# Nanobody variants against a bacterial uroporphyrinogen-III C-methyltransferase

Target, uroporphyrinogen-III C-methyltransferase: MYSIQCKRIYEEKTDKDGFRILTDRLWPRGITKERAALDNWAKEMSPSTFLRKTFNHKEENFPLFEKQYWEELEKNPEKEQFIALVREHLAHENVTLLYATKEERFNQAVVMEGWLKEKLSEEAKEHSA

Starting nanobody, numbered sequentially along the chain: DVQLVESGGGLVQPGGSLRLSCAASGFTFSDYSMGWFRQAPGKEREFIGAISFYRNITYYAVSEKGRFTISRDNSKNTLYLQMNSLRPEDTAVYYCAAQLYRLHSIFDGTGLYWGQGTLVTVSS

Computed backbone of the complex, before any changes:
């Protein structure tokens, strides 16, 4: 079974990454397009500029960030297309959500992973019933 | 049906320690974010801390930082709260809560599954 996972963009690409999606709104410093090896840049699905500027990757602020970004994802007009893209690739490969920050725990990719898992889980329950 | 049952409460002296358990059933435990709350007599229910379903990341209320530790054992479907250096003001009914995936819902206190509570009394 293939999975959604998070990975820092500066780590070495492996075949186990599968479909590689960048979740930052701004291009990460110090990495070329070739080195990044993206399959998709989910710029339209990334946190808004306002939310990015107000979140400082601190533990204490993460629950509020998760709530606000989750709301942005739910209201995003591109969400169904993005979910469909992830579903399509999960049928035959892993999907890796890439992020630039060195903060592995309190970042936007972690929120998007939870959100995607929720959306795909809802679809599975509908079909298995 | 989702069921949460707290245990481990009781009488303890100031400075003592106590470990609370929350036994869960009726759902895929590892998919849930969970939290601990407490309610002292005459007060509003107070957030203590949470543990996310993703990577078991823990969060604590500022007032409880350093004294309390949240952990979970997915093989036993059990959430834990280790409480150290207990004070009389920690006297309360302690509740566990759960929500599928959404960590922020634990912090909001909305739409959660709740246990029945376990009483902790700290007095000399």
């Amino acid at each position: 079974m293939y999975s959604i996972q998070c990975k820092r963009i500066y780590e070495e690409k492996t075949d186990k990454d599968g479909f590689r999606i960048l979740t930052d709104r701004l291009w990460p410093r110090g990495i070329t397009k070739e080195r990044a090896a993206l399959d998709n840049w989910a710029k339209e699905m990334s946190p808004s500029t306002f939310l990015r500027k107000t979140f400082n990757h601190k533990e204490e602020n993460f629950p509020l960030f998760e709530k606000q970004y989750w709301e942005e994802l739910e209201k995003n007009p591109e969400k169904e297309q993005f979910i469909a893209l992830v579903r399509e690739h999960l049928a035959h490969e892993n999907v890796t959500l890439l992020y630039a920050t060195k903060e592995e725990r309190f970042n936007q990719a972690v929120v998007m992973e939870g959100w995607l898992k929720e959306k795909l889980s809802e679809e599975a329950k509908e079909h298995s019933a | 049906d989702v069921q949460l049952v707290e245990s481990g409460g009781g009488l303890v002296q100031p400075g003592g320690s106590l470990r609370l358990s929350c036994a869960a059933s009726g759902f895929t435990f590892s998919d849930y974010s969970m939290g601990w709350f407490r309610q002292a007599p005459g007060k509003e229910r107070e957030f203590i801390g949470a543990i996310s379903f993703y990577r078991n990341i823990t969060y604590y209320a500022v007032s409880e930082k350093g004294r309390f530790t949240i952990s979970r054992d997915n093989s036993k479907n059990t959430l834990y709260l280790q409480m150290n250096s207990l004070r009389p003001e920690d006297t309360a009914v302690y509740y566990c809560a759960a929500q599928l995936y959404r960590l922020h819902s634990i912090f909001d206190g909305t739409g959660l599954y709740w246990g029945q509570g376990t009483l902790v009394t700290v007095s000399s």

All structures and binding effects described here, however plausible, are computed predictions rather than measurements.

1. The first template, meaning the best design so far, is the starting nanobody. Its CDR2 residue Tyr54 touches target Val110 and Glu113, hydrogen-bonding to the latter. Is the Y54S variant expected to gain or lose affinity? Prediction: It gains affinity and becomes the template. Serine keeps the hydrogen bond, and binder Arg55 now reaches target Cys6. The ring seems dispensable, and removing it may let the loop settle closer.

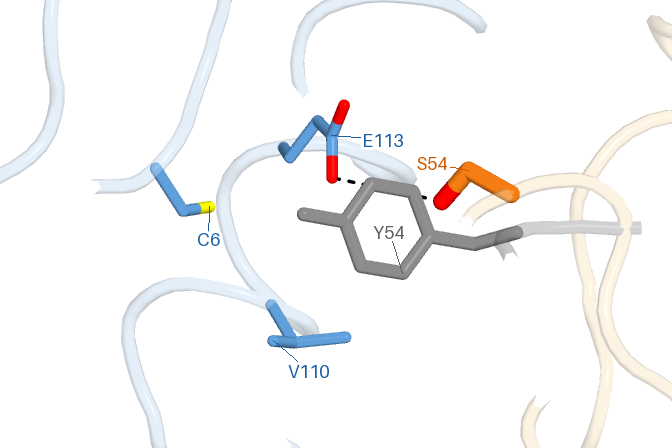
Y54S with target Cys6, Val110 and Glu113, showing the old side chain in gray, the new one in orange and target residues in blue. Dashes in these pictures mark polar contacts in a single prediction; the discussion ignores those that don't recur across predictions.

2. Binder Ile57, in CDR2, rests against target Arg105 and Phe106. Is modelled binding preserved, improved or reduced following I57D? Prediction: Greatly reduced, so the template stays. Aspartate cannot be placed reliably, leaving its contacts unknown. Putting a charge against an aromatic ring probably costs more in lost hydration than the nearby arginine can repay.

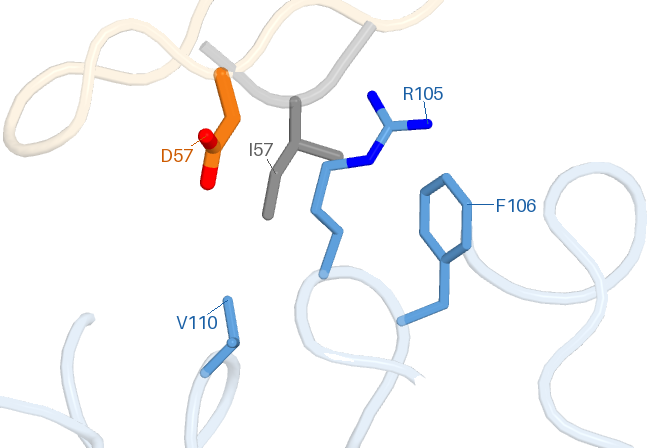
I57D with target Arg105, Phe106 and Val110.

3. Binder Phe53, in CDR2, lies on target Gly114 and Lys117. Would F53W be expected to raise or lower binding relative to the template? Prediction: Raise it considerably, and the swap is kept. Tryptophan also covers target Glu113. Binder Arg55 moves from target Cys6 to Arg105, while binder Ile57 and Tyr59 gain contacts with target Glu59. Glycine leaves room on a helix surface, which the larger ring probably fills better.

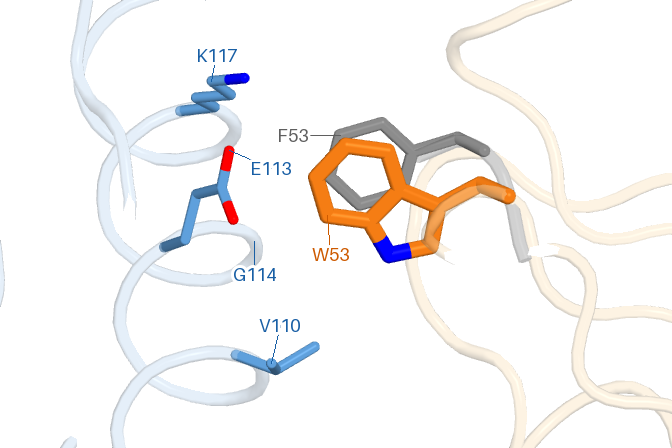
F53W with target Val110, Glu113, Gly114 and Lys117.

4. Binder Arg102, in CDR3, leans on target Trp70 and forms a salt bridge with target Glu118. Is R102Y predicted to bind more tightly or more loosely than the template? Prediction: Much more loosely, so arginine stays. Tyrosine touches target Glu66, Lys67 and Trp70, but the salt bridge is gone, and binder Ile57 and Tyr59 let go of target Glu59. Lost charge pairing and awkward bulk may both contribute.

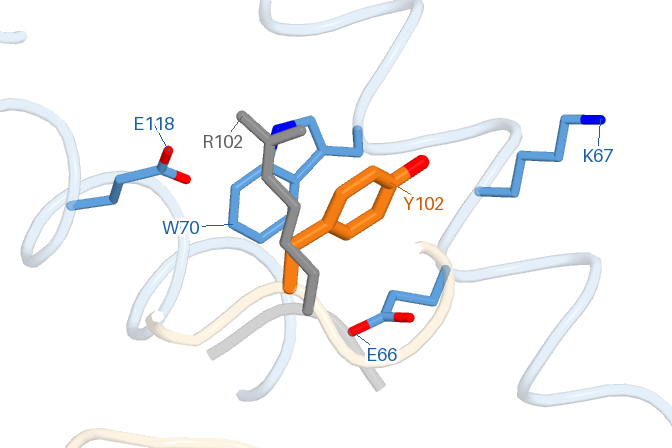
R102Y with target Glu66, Lys67, Trp70 and Glu118.

5. Binder Arg55, in CDR2, lies alongside target Arg105. How does R55L alter modelled recognition of the target? Prediction: Recognition worsens, and the swap is dropped. Leucine keeps that contact, but target Glu59 loses its contact with binder Ile57 and its backbone hydrogen bond with binder Tyr59. Arginine may help position the surrounding loop.

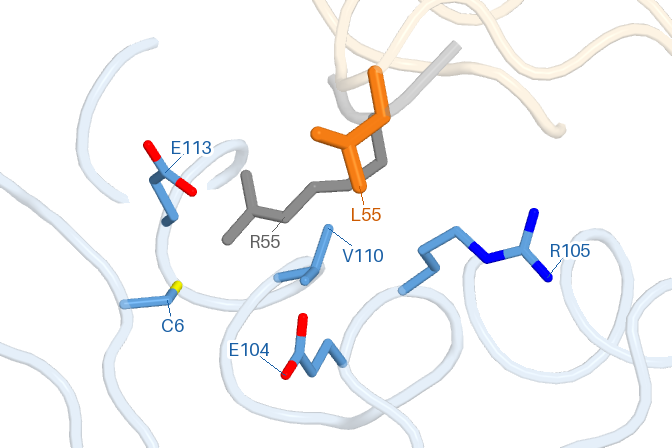
R55L with target Cys6, Glu104, Arg105, Val110 and Glu113.

6. R102A trims the binder arginine that meets target Trp70 and Glu118 to a methyl group. Is the nanobody expected to bind better or worse? Prediction: Worse, leaving the template unchanged. Alanine still touches Trp70 but cannot pair with Glu118. With no other contacts changing, the missing salt bridge is the likely cause.

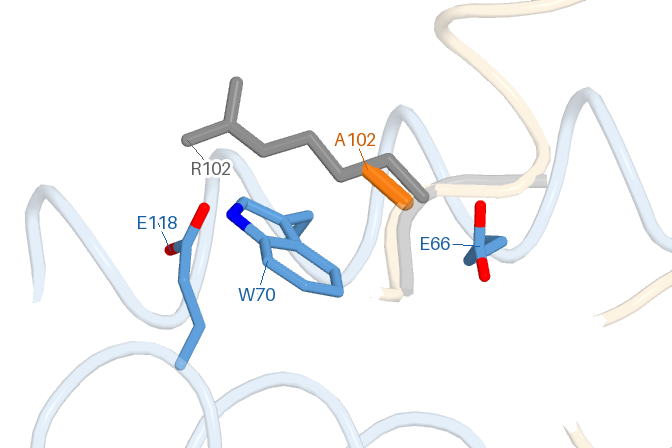
R102A with target Glu66, Trp70 and Glu118.

7. Binder Ile57 now sits among target Glu59, Phe62, Arg105 and Phe106. Does I57Y gain or lose predicted affinity? Prediction: Neither, so isoleucine stays. Tyrosine trades target Arg105 for Pro63 and hydrogen-bonds to the Glu59 backbone, while binder Tyr59 loses its hold on that glutamate. The gains and losses appear to cancel.

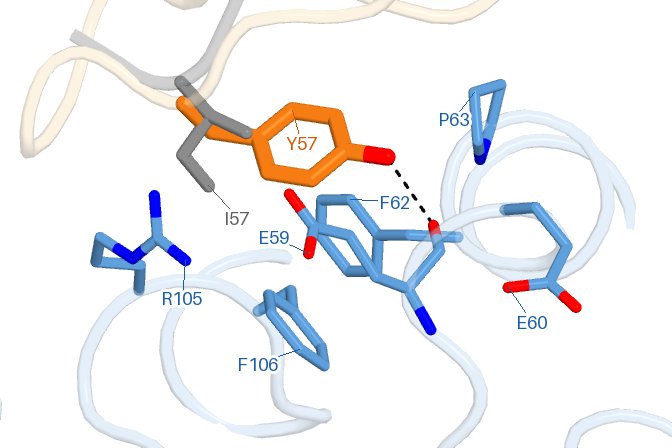
I57Y with target Glu59, Glu60, Phe62, Pro63, Arg105 and Phe106.

8. Binder Phe107, in CDR3, touches target Pro63. Following F107V, is computed binding preserved, improved or reduced? Prediction: Greatly improved, making this variant the template. Valine still touches Pro63. In CDR2, the backbones of Arg55 and Asn56 gain hydrogen bonds to target Arg105, and Arg55 reaches target Val110, although Tyr59 leaves target Glu59. The smaller side chain may allow the whole nanobody to seat better.

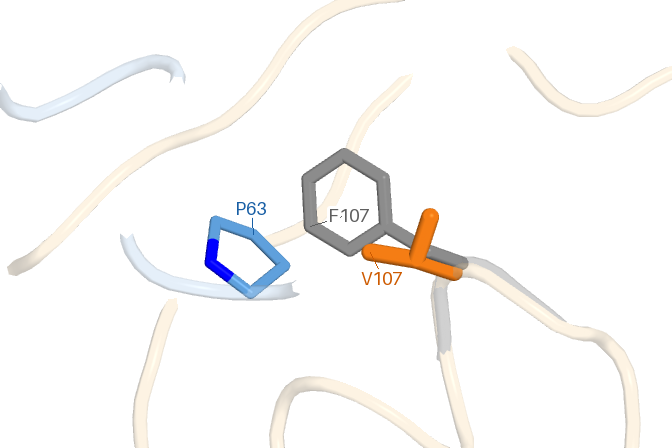
F107V with target Pro63.

9. Binder Ile57 still contacts target Glu59, Phe62, Arg105 and Phe106. Would shortening it through I57V be expected to raise or lower binding? Prediction: Neither, and the template stands. Valine reaches the same residues, so the extra carbon seems unnecessary. Binder Arg55 exchanges a salt bridge with target Glu113 for a hydrogen bond to the backbone of target Glu104, apparently an even trade.

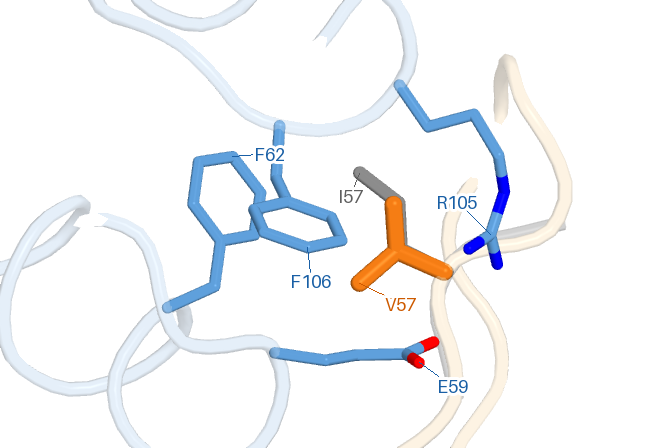
I57V with target Glu59, Phe62, Arg105 and Phe106.

10. Binder Tyr59, in CDR2, rests on target Glu60 and Pro63. Is the Y59F variant predicted to bind more tightly or more loosely? Prediction: About as well, so tyrosine remains. Phenylalanine makes the same contacts, suggesting that the hydroxyl adds little in this template.

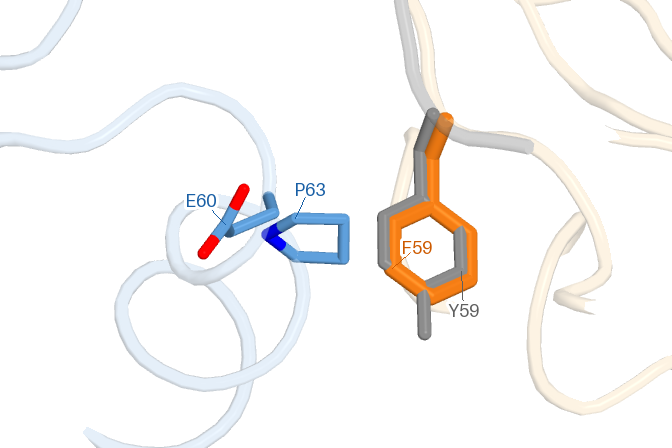
Y59F with target Glu60 and Pro63.

11. Binder Leu100, in CDR3, has no persistent contact with the target. How does L100D change predicted recognition? Prediction: Recognition worsens sharply, and leucine stays. Aspartate brings a negative charge near target Glu118. Repulsion is the likely reason, since charges can act across a gap without touching.

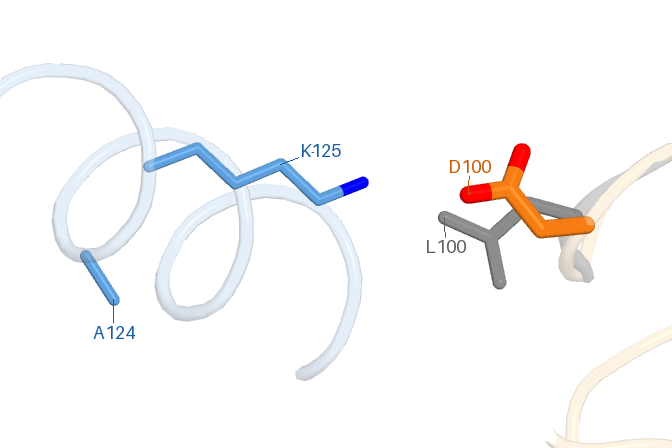
L100D with target Ala124 and Lys125.

12. Binder Arg102 contacts target Trp70 and pairs with Glu118, but also lies near the target's positively charged Lys119. Would modelled binding be better or worse after R102L? Prediction: Much worse, so the swap is discarded. Leucine keeps only the Trp70 contact, and binder His104 loses its packing against target Glu66 and Trp70. Any relief from repulsion seems outweighed by the lost salt bridge and the disturbed neighbour.

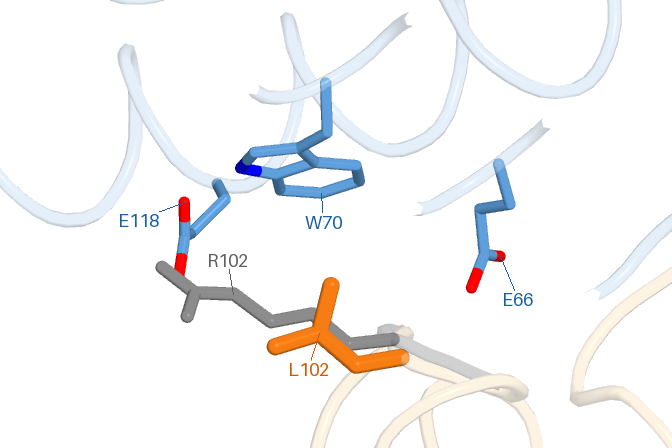
R102L with target Glu66, Trp70 and Glu118.

13. Binder Asn56, in CDR2, hydrogen-bonds through its backbone to target Arg105. Is N56T expected to lose or gain affinity? Prediction: Neither gain nor loss, and the template is retained. Threonine makes the same bond, probably because a backbone interaction asks little of the side chain.

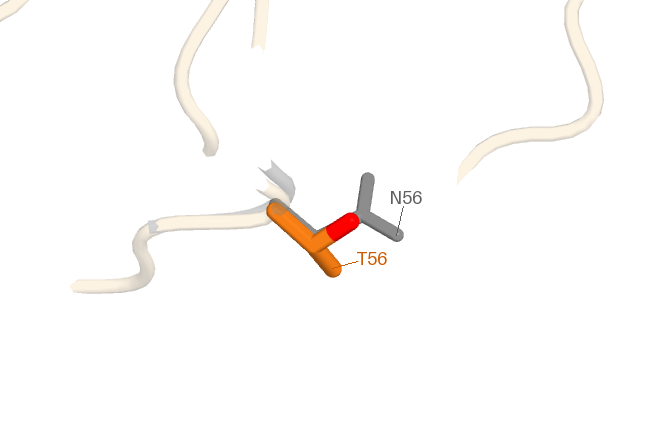
N56T, with no target residue near enough to draw.

14. R102G removes the binder side chain that reaches target Trp70 and Glu118. Is predicted binding preserved, improved or reduced? Prediction: Reduced, so arginine remains. Glycine only grazes target Glu66 and Trp70, and the lost salt bridge again offers an explanation. Glycine and alanine cost less than tyrosine and leucine, suggesting that ill-fitting bulk adds its own penalty.

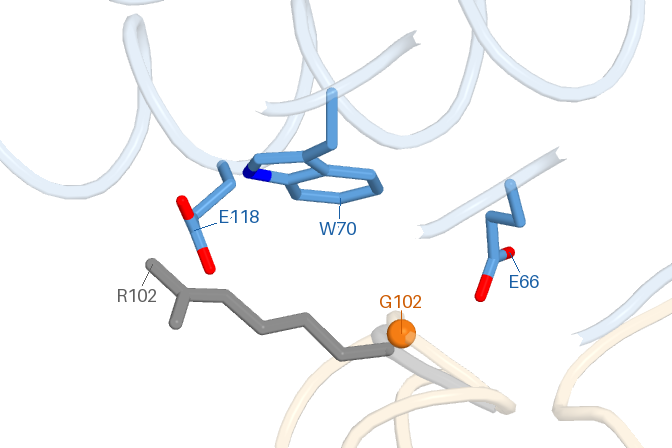
R102G with target Glu66, Trp70 and Glu118.

15. N56Y puts a ring on the binder residue whose backbone bonds to target Arg105. Would it be expected to raise or lower binding? Prediction: It would likely leave binding unchanged, and asparagine stays. The bond survives, as it does with threonine, so this position seems to accept quite different shapes.

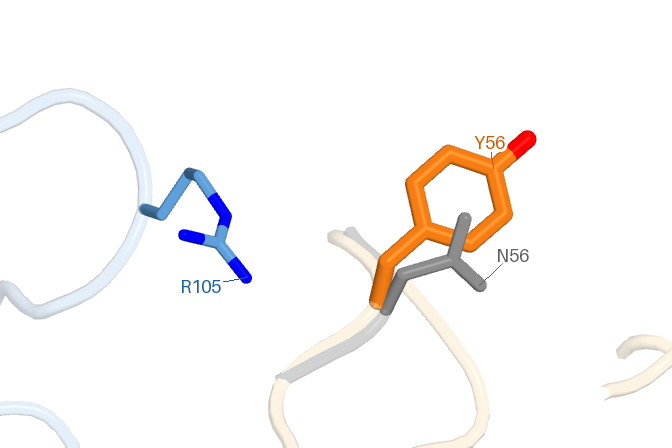
N56Y with target Arg105.

16. Binder Leu100 still lacks a lasting partner on the target. Is L100Y predicted to bind more tightly or more loosely than the template? Prediction: Neither, so the swap is not kept. Tyrosine touches target Glu118 and Ser121 and hydrogen-bonds to the serine. The contacts do not explain why these additions bring no benefit.

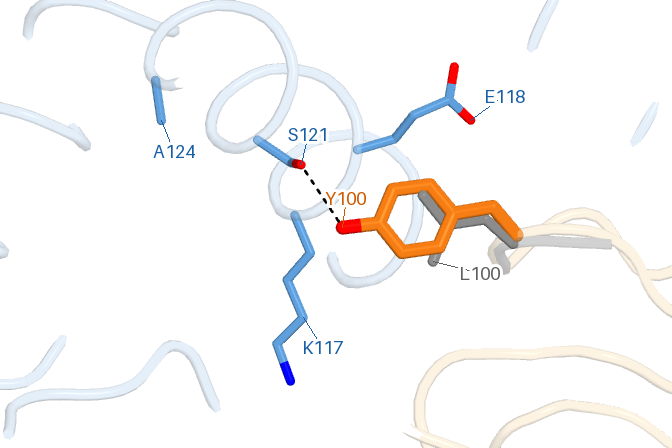
L100Y with target Lys117, Glu118, Ser121 and Ala124.

17. In the present template, which carries Val107, binder Ile57 meets target Glu59, Phe62, Arg105 and Phe106. Would computed binding be better or worse after I57Y here? Prediction: It should be similar, and the template holds. Tyrosine again trades target Arg105 for Pro63 and bonds to the Glu59 backbone. Binder Thr58 loses its hydrogen bonds to Glu59 and binder Leu103 leaves Pro63, plausibly offsetting the gains.

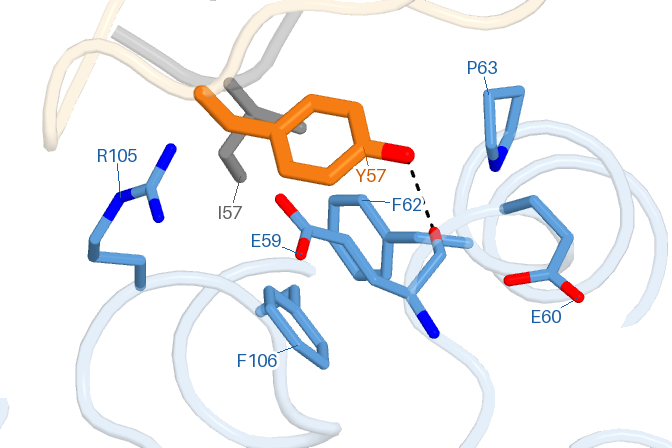
I57Y with target Glu59, Glu60, Phe62, Pro63, Arg105 and Phe106.

The best design overall is variant 8, F53W+Y54S+F107V, with a confidently modelled interface and far better predicted binding than the start.

Its sequence: DVQLVESGGGLVQPGGSLRLSCAASGFTFSDYSMGWFRQAPGKEREFIGAISWSRNITYYAVSEKGRFTISRDNSKNTLYLQMNSLRPEDTAVYYCAAQLYRLHSIVDGTGLYWGQGTLVTVSS

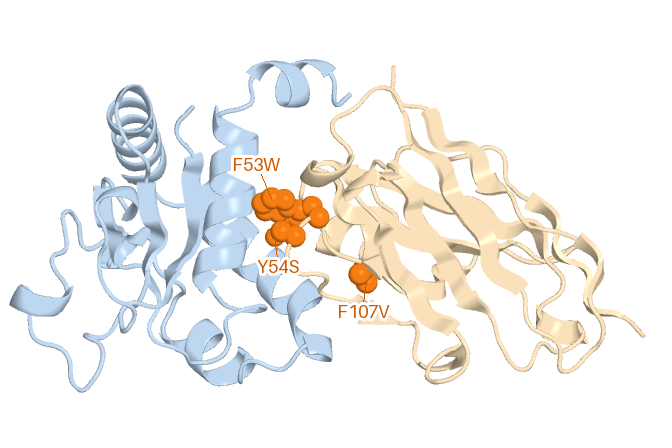
The final complex, with the target in pale blue, the binder in pale orange and the side chains that differ from the start as orange spheres.

In CDR2, the predictions favor a broad aromatic ring at position 53 over target Gly114, a small polar serine at 54 beside target Glu113, and arginine over leucine at 55. Position 57 suits an uncharged side chain that can cover target Phe62 and Phe106, whether isoleucine, valine or tyrosine. Position 56 tolerates the swaps tried, and 59 accepts tyrosine or phenylalanine.

In CDR3, they favor arginine at 102, lying against target Trp70 and paired with Glu118, and a compact valine at 107 against target Pro63. The modelled interface also includes binder Thr58 with target Glu59, binder Tyr101 along the target helix bearing Glu118, binder Leu103 and His104 bonded to target Glu66, and binder Asp108 paired with target Lys67. No variant tests the side-chain preferences of those positions.

The predictions argue against aspartate at binder position 57, beside the target's aromatic patch, or at 100, near target Glu118. They also argue against replacing binder Arg102, especially with a bulky neutral residue.